# Shaping a minibinder against a Pontibacter STAS domain

The target is a STAS domain-containing protein from Pontibacter.

Target sequence: MQAFLYVDLTSDTSFQQPVVEEVHKSLPSVSVLDIDARSDKLLQHYALRLLREAARAVVCIKAEEHTQDLGSLMPLLEELFQEGKQRLVLLQGQHPRLQRIFSARSHVAFKVVTEEEVVQEVKRYCGELS

Starting binder sequence: QPAFSLSRAYLDEEELDRAARFLGKVDEEFYETFLRARERGDGRILRRMRHAAQRYFLAEAAGDDVDVRAMLDAVVEEYRRQ

Computed backbone of the complex, before any changes:
Amino acid sequence: MQAFLYVDLTSDTSFQQPVVEEVHKSLPSVSVLDIDARSDKLLQHYALRLLREAARAVVCIKAEEHTQDLGSLMPLLEELFQEGKQRLVLLQGQHPRLQRIFSARSHVAFKVVTEEEVVQEVKRYCGELS
Amino acid sequence: QPAFSLSRAYLDEEELDRAARFLGKVDEEFYETFLRARERGDGRILRRMRHAAQRYFLAEAAGDDVDVRAMLDAVVEEYRRQ
Repeated sequence: MQAFLYVDLTSDTSFQQPVVEEVHKSLPSVSVLDIDARSDKLLQHYALRLLREAARAVVCIKAEEHTQDLGSLMPLLEELFQEGKQRLVLLQGQHPRLQRIFSARSHVAFKVVTEEEVVQEVKRYCGELS
Repeated sequence: QPAFSLSRAYLDEEELDRAARFLGKVDEEFYETFLRARERGDGRILRRMRHAAQRYFLAEAAGDDVDVRAMLDAVVEEYRRQ
């Protein structure tokens, strides 16, 4: 099973998430889940289970420069720091702290992307027929 | 057993409408709240409602025993407090 996890840490409260919708529609074999900074522990638990069970996963963190406290995401970050996993971490936006955290870990596949690049990176990493 | 073989972890607006109708059989106020939030364009509450519906379907697929009414009521109460 291949997964895409979208983590929206911005103050954006819109219902529409065009990136997530495009992955959901164009990659039907990829399991898609979104969470945000207000997601409860149960939804975060399922996000962690999705990552742990996926053979390959892309995690896209959407953040802005002054995004709030990362403490609620520590279990997710700790999962993403593990070695020996086939995961790609994308940072969508400008967040110097998250960029430093992931850039400092050479074993983590990490890339800073624009919104327009996210779907292409998911297609490249997971493949349309994988 | 595949614990997370979910083709529908994410719900777009049409999928959420169908999910909210289904969940309205458990909690009628949940479906009524969805209709009000959609009419008002309240994206914040609609996202919260999508996540509640997704938690239900994820729990069902995993075979987890969760209090569905409590999950739905929490979102209804959040809408009422704003």

All structures and binding effects described here are computed predictions, and none has been measured.

## The third helix and the N-terminal loop

The first mutant is A62W, in the binder's third helix, where alanine only grazes the target's Y46 and R49. Following A62W, predicted binding is enhanced, and the substitution is kept. Tryptophan lies against target Y46, R49, L50 and E53 and hydrogen-bonds to E53. Its broad ring probably covers a helical surface that alanine could hardly reach.

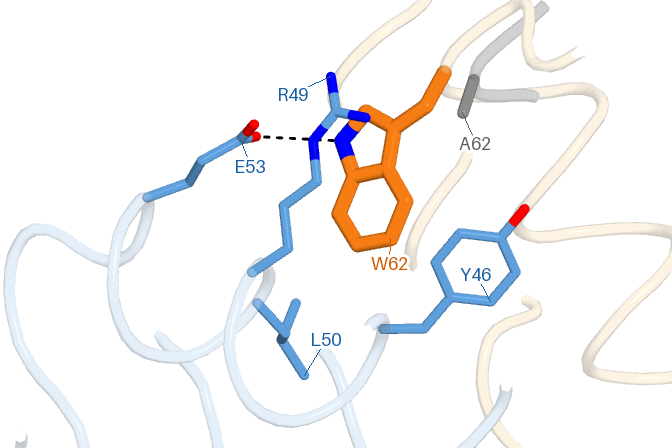
A62W beside target Y46, R49, L50 and E53, with the old side chain in gray, the new one in orange and target residues in blue. Throughout, dashed lines are the polar contacts of just the one model drawn; the text goes by what most predictions agree on, which may be fewer bonds.

In the same helix, H51K replaces a histidine that rests against target D34 and L43 and hydrogen-bonds to D34. Binding after H51K is predicted to be weaker. Lysine makes a salt bridge to D34, but the binder's R50 loses its own, so the new charge may simply compete with its neighbor.

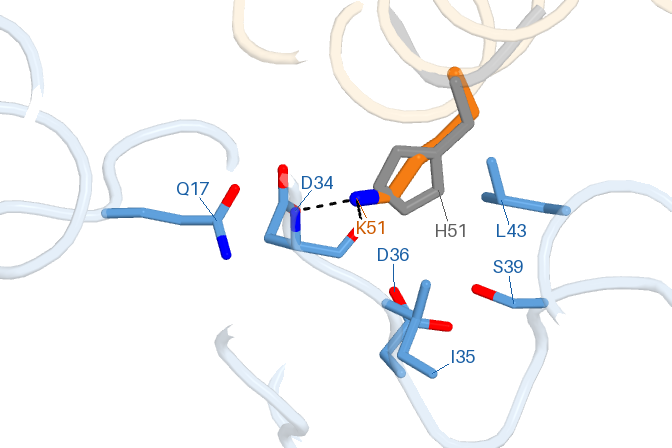
H51K with target residues including D34, D36 and L43.

H51R changes that histidine again, together with D64G, which removes a loop aspartate that hydrogen-bonds to target Y46 and pairs with target R49. In predicted binding, this variant falls far short of the best design so far. Arginine forms salt bridges with target D34 and D36, while glycine keeps only a faint touch on Y46. Either substitution could be responsible, though both mutants at position 51 suggest that compact histidine fits better than a long, charged chain.

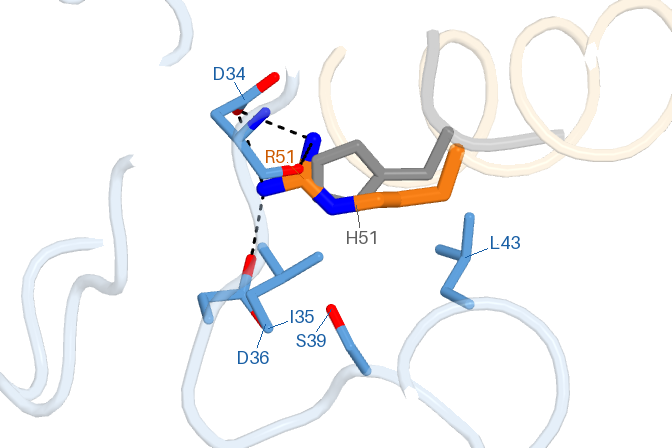
H51R with target D34, I35, D36, S39 and L43.

Y10K alters the binder's N-terminal loop, where tyrosine nestles among target V20, E21, H24, V32 and D34 and pairs its backbone with V32. With Y10K, the binder's modelled hold loosens sharply. Lysine finds no lasting contact, and even the backbone pairing goes. The ring likely anchors this stretch of loop.

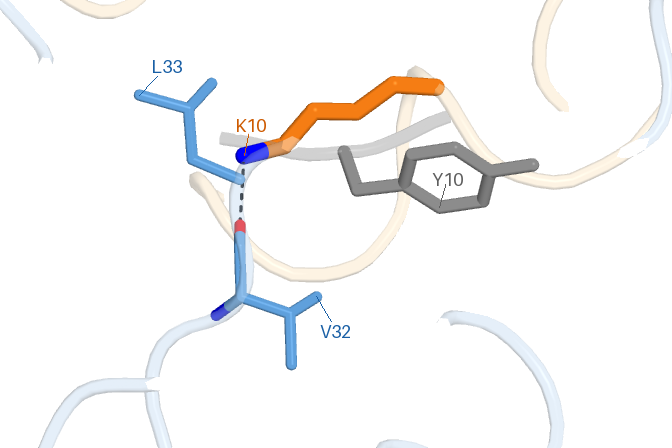
Y10K near target V32 and L33, with the old binder overlaid on the new pose.

Back in the third helix, R55Y replaces an arginine that lies along target D40, L42 and L43 and forms a salt bridge with D40. Following R55Y, computed binding is reduced. Tyrosine contacts target L42 and Y46, and may be an awkwardly bulky fit with no salt bridge to compensate.

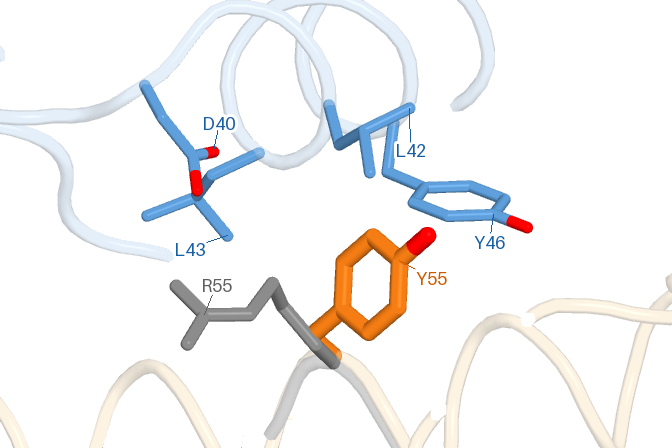
R55Y with target D40, L42, L43 and Y46.

R55T exchanges the same arginine, the partner of target D40, for threonine. Predicted binding after R55T is stronger, and T55 joins W62 in the best design so far. Like tyrosine, threonine touches target L42 and Y46 and gives up the salt bridge, which suggests that its small size is the advantage.

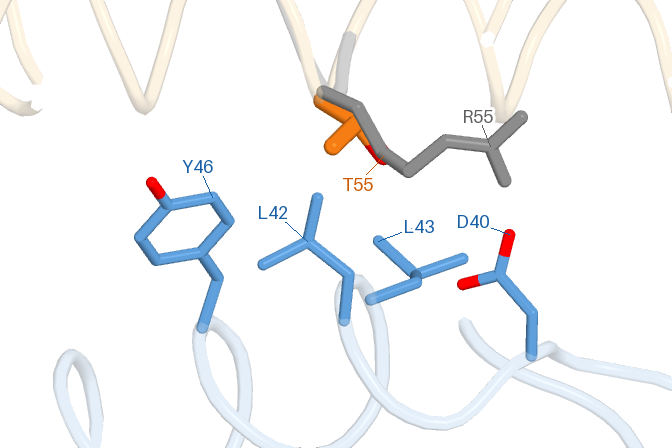
R55T with target D40, L42, L43 and Y46.

P2L, near the binder's N-terminus, replaces a proline with no consistent target contact. The variant's predicted binding parallels that of the best design so far, so proline stays. Leucine merely brushes target E53, probably burying too little surface to matter.

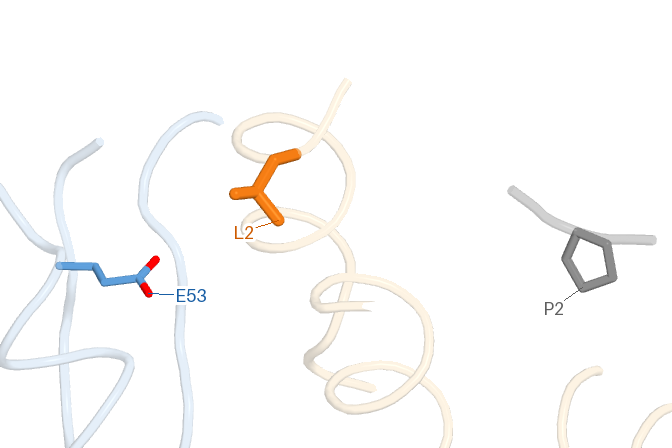
P2L near target E53, with the old binder overlaid on the new pose.

## Around the target's F15 loop

E13L, in the binder's first helix, replaces a glutamate that leans on target F15. With E13L, the predicted hold is essentially unchanged, and the substitution is set aside. Leucine leans on F15 too, so this contact seems to accept either side chain.

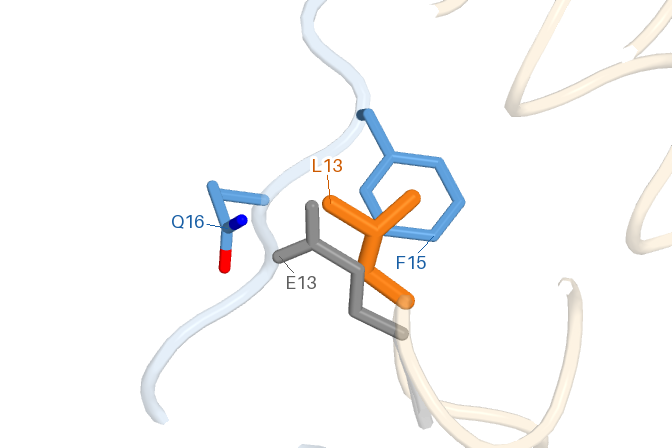
E13L with target F15 and Q16.

One turn along, L16K replaces a leucine that also sits against target F15. Following L16K, predicted binding is greatly reduced. Lysine loses that contact, and the binder's N-terminal loop loses its backbone hydrogen bonds to target S31 and V32. A charge in this hydrophobic spot may unsettle how the whole binder sits.

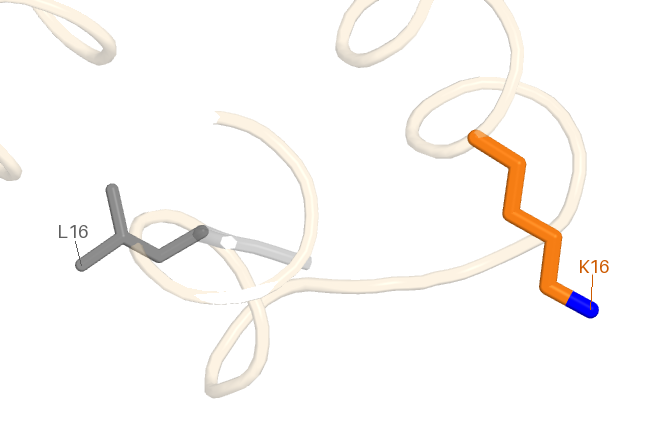
L16K with the old binder overlaid on the new pose and no target residue close enough to draw.

R47H replaces a third-helix arginine that forms salt bridges with target D8 and D36, touches Q17 and hydrogen-bonds to the S14 backbone. Binding after R47H is computed to be weaker. Histidine contacts target T13, S14 and F15 and hydrogen-bonds to S14 and D36. Shorter and mostly neutral, it apparently cannot make up for the lost salt bridges.

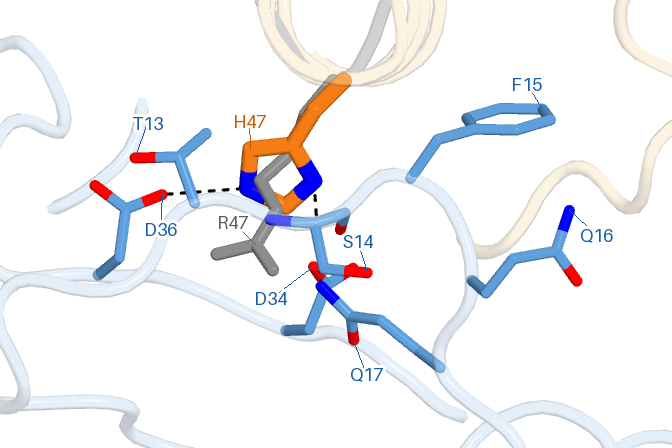
R47H with target residues including T13, S14, F15 and D36.

The next mutant combines L16I in the first helix with L46Y in the third; both leucines touch target F15. It is predicted to underperform the best design so far. Tyrosine stays against F15, but isoleucine does not. Leucine's shape may matter at position 16, although the two effects cannot be separated.

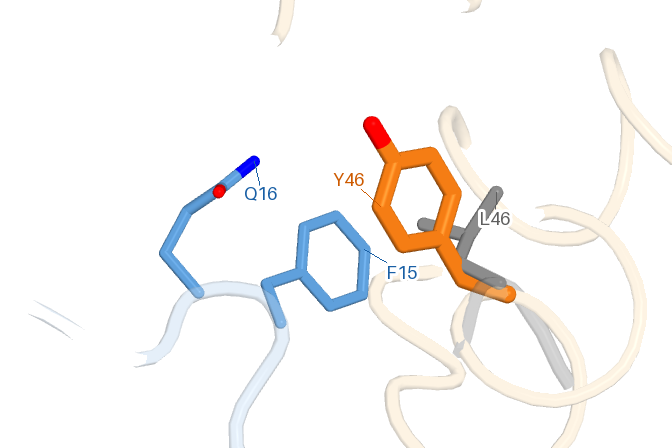
L46Y with target F15 and Q16.

## Along the target's helices and strand edge

Y10W puts tryptophan in place of the loop tyrosine, which now contacts target V20, E21, H24 and V32. With Y10W, the modelled hold is about the same, so tyrosine remains. Tryptophan preserves those contacts and the V32 backbone pairing. It adds hydrogen bonds to target H24 and D34, while binder R50 loses its salt bridge to D34. Alongside Y10K, this suggests that the site needs an aromatic ring and that either of these will serve.

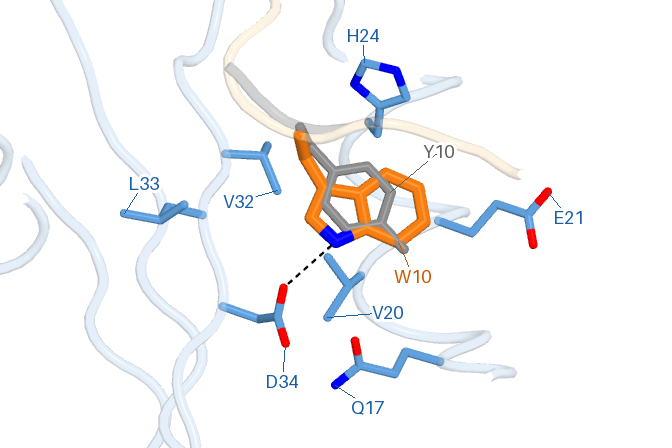
Y10W with target residues including V20, E21, H24, V32 and D34.

L46E and V66S together replace a helix leucine touching target F15 and a loop valine touching target L42. Following these substitutions, predicted binding is reduced. Both contacts persist and serine hydrogen-bonds to target Y46, but binder R48 and D64 lose their salt bridges. Polar groups are probably poorer partners for these hydrophobic residues, though neither substitution can be blamed alone.

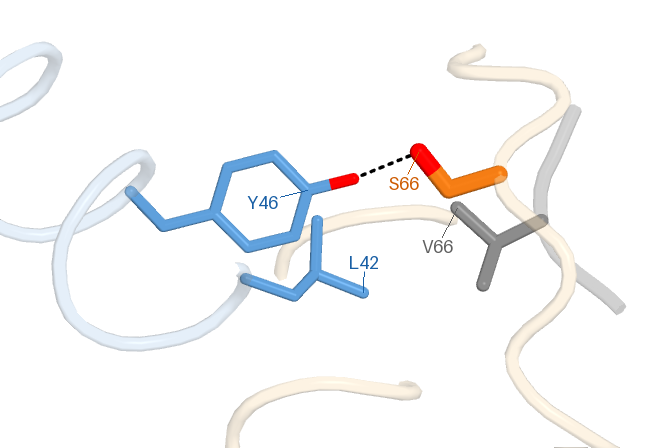
V66S with target L42 and Y46.

T55S trims a methyl group from the threonine beside target L42 and Y46. Predicted binding after T55S is much the same, and threonine is retained. Serine keeps only the Y46 contact, consistent with small size mattering more here than touching L42.

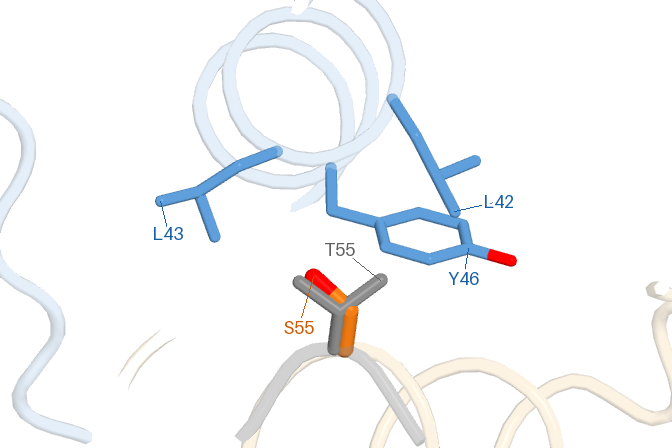
T55S with target L42, L43 and Y46.

D12Y replaces a loop aspartate that just skims target H24. This variant's computed binding falls below that of the best design so far. Tyrosine settles against target E21 and H24, but binder L6 and Y10 lose their backbone hydrogen bonds to target S31 and V32. The new contact may pull the loop away from the target's strand.

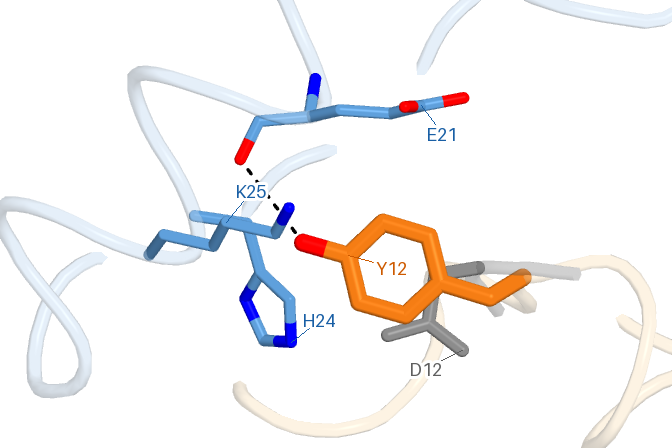
D12Y with target E21, H24 and K25.

A9P and M71L change a loop alanine that lightly touches target V32 and a fourth-helix methionine that grazes target L42. With this pair, the predicted hold tightens, and both are carried forward. Proline lies across target S31, V32 and L33, and neighboring binder R8 gains hydrogen bonds to target H24 and the P28 backbone. The new leucine only brushes target D40. Proline plausibly stiffens the loop in a useful shape, but neither substitution is tested alone.

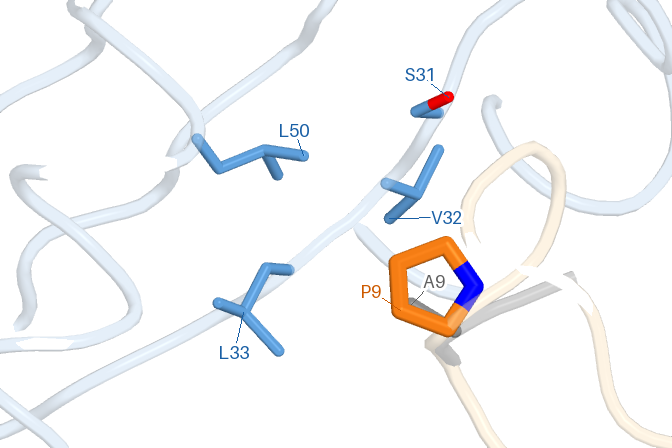
A9P with target S31, V32, L33 and L50.

L6R and E15A replace a loop leucine whose backbone hydrogen-bonds to target S31 and a first-helix glutamate in glancing contact with target H24. Following these substitutions, predicted binding is essentially unaltered, and neither is kept. Arginine exchanges the S31 bond for a salt bridge to target E53, perhaps an even trade, while alanine makes no lasting contact.

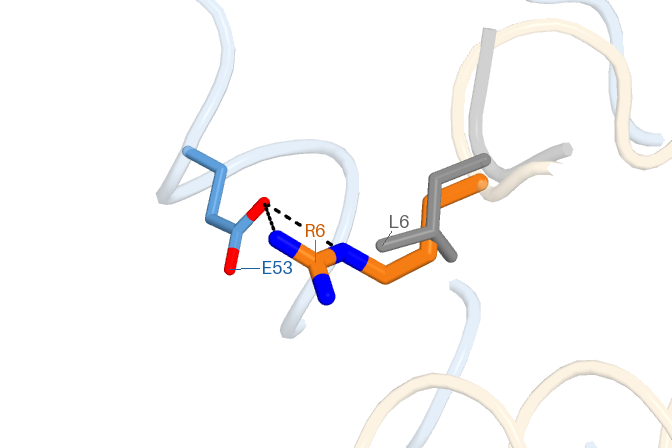
L6R with target E53.

## Between target F15 and D34

L16E and R50L replace two binder residues that touch target F15; the arginine also hydrogen-bonds to target Q17 and forms a salt bridge with D34. Binding after this pair is predicted to be much weaker. The binder shifts on the target, glutamate loses contact, and the new leucine keeps only F15. Both the charge at position 16 and the lost polar bonds at position 50 may contribute.

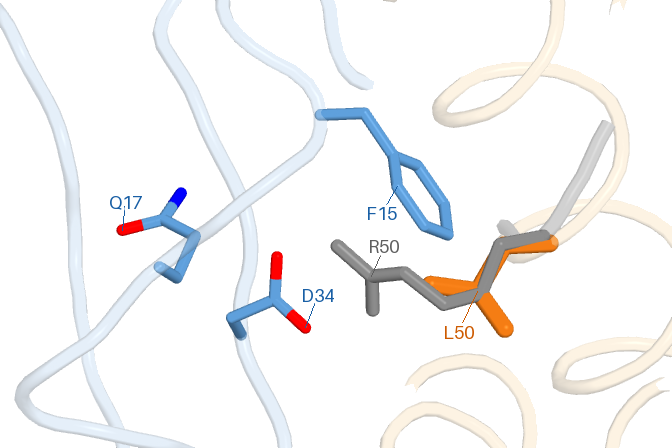
R50L with target F15, Q17 and D34.

R50V changes only that third-helix arginine, with its links to target F15, Q17 and D34. The variant is predicted to underperform the best design so far by a wide margin. Valine retains just the F15 contact, suggesting that hydrophobic packing cannot replace arginine's reach, charge and hydrogen bonding.

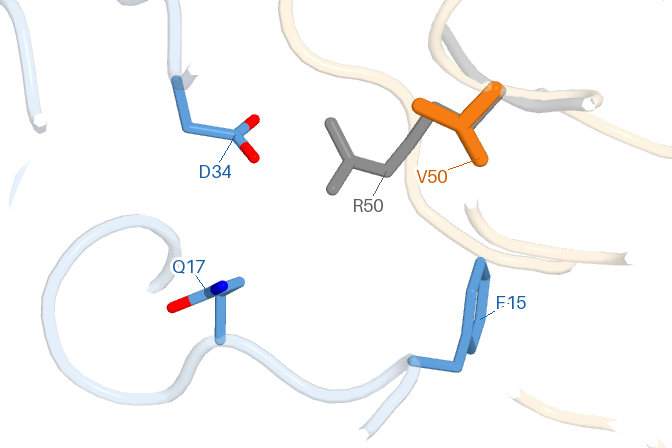
R50V with target F15, Q17 and D34.

## The whole interface

The best design overall carries A9P, R55T, A62W and M71L. It is predicted to bind far better than the starting design, and its interface is modelled with confidence.

Final binder sequence: QPAFSLSRPYLDEEELDRAARFLGKVDEEFYETFLRARERGDGRILRRMRHAAQTYFLAEAWGDDVDVRALLDAVVEEYRRQ

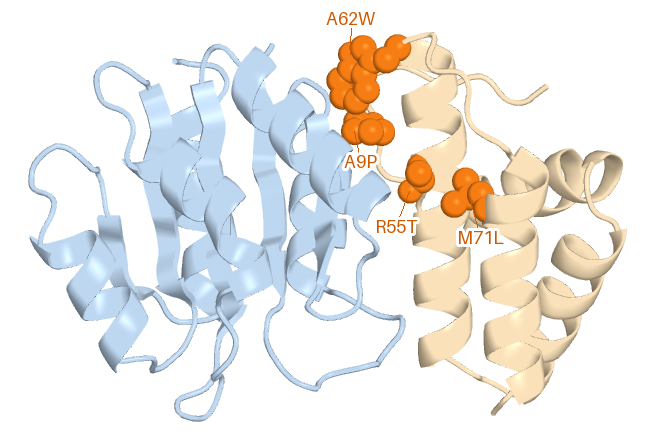
The final complex, with the target in pale blue, the binder in pale orange and side chains that differ from the start as orange spheres.

The predictions favor a binder helix that presents arginines at positions 47 and 50 to the target's acidic D8, D34 and D36, with histidine at 51. Further along, they favor a small residue, threonine or serine, at 55 and tryptophan at 62, both facing the target helix that carries Y46.

Target F15 appears best served by leucine at binder position 16, and leucine is also the safest choice at 46, though that position is changed only in pairs. In the binder's N-terminal loop, the predictions favor an aromatic ring at 10, with the backbone close to target S31 and V32. Proline at 9 is favored in combination with leucine at 71.

They argue against lysine at binder positions 10, 16 or 51, tyrosine at 12 or 55, and shorter, uncharged replacements for R47 or R50. An added contact or salt bridge deserves particular caution when it displaces bonds the binder already makes.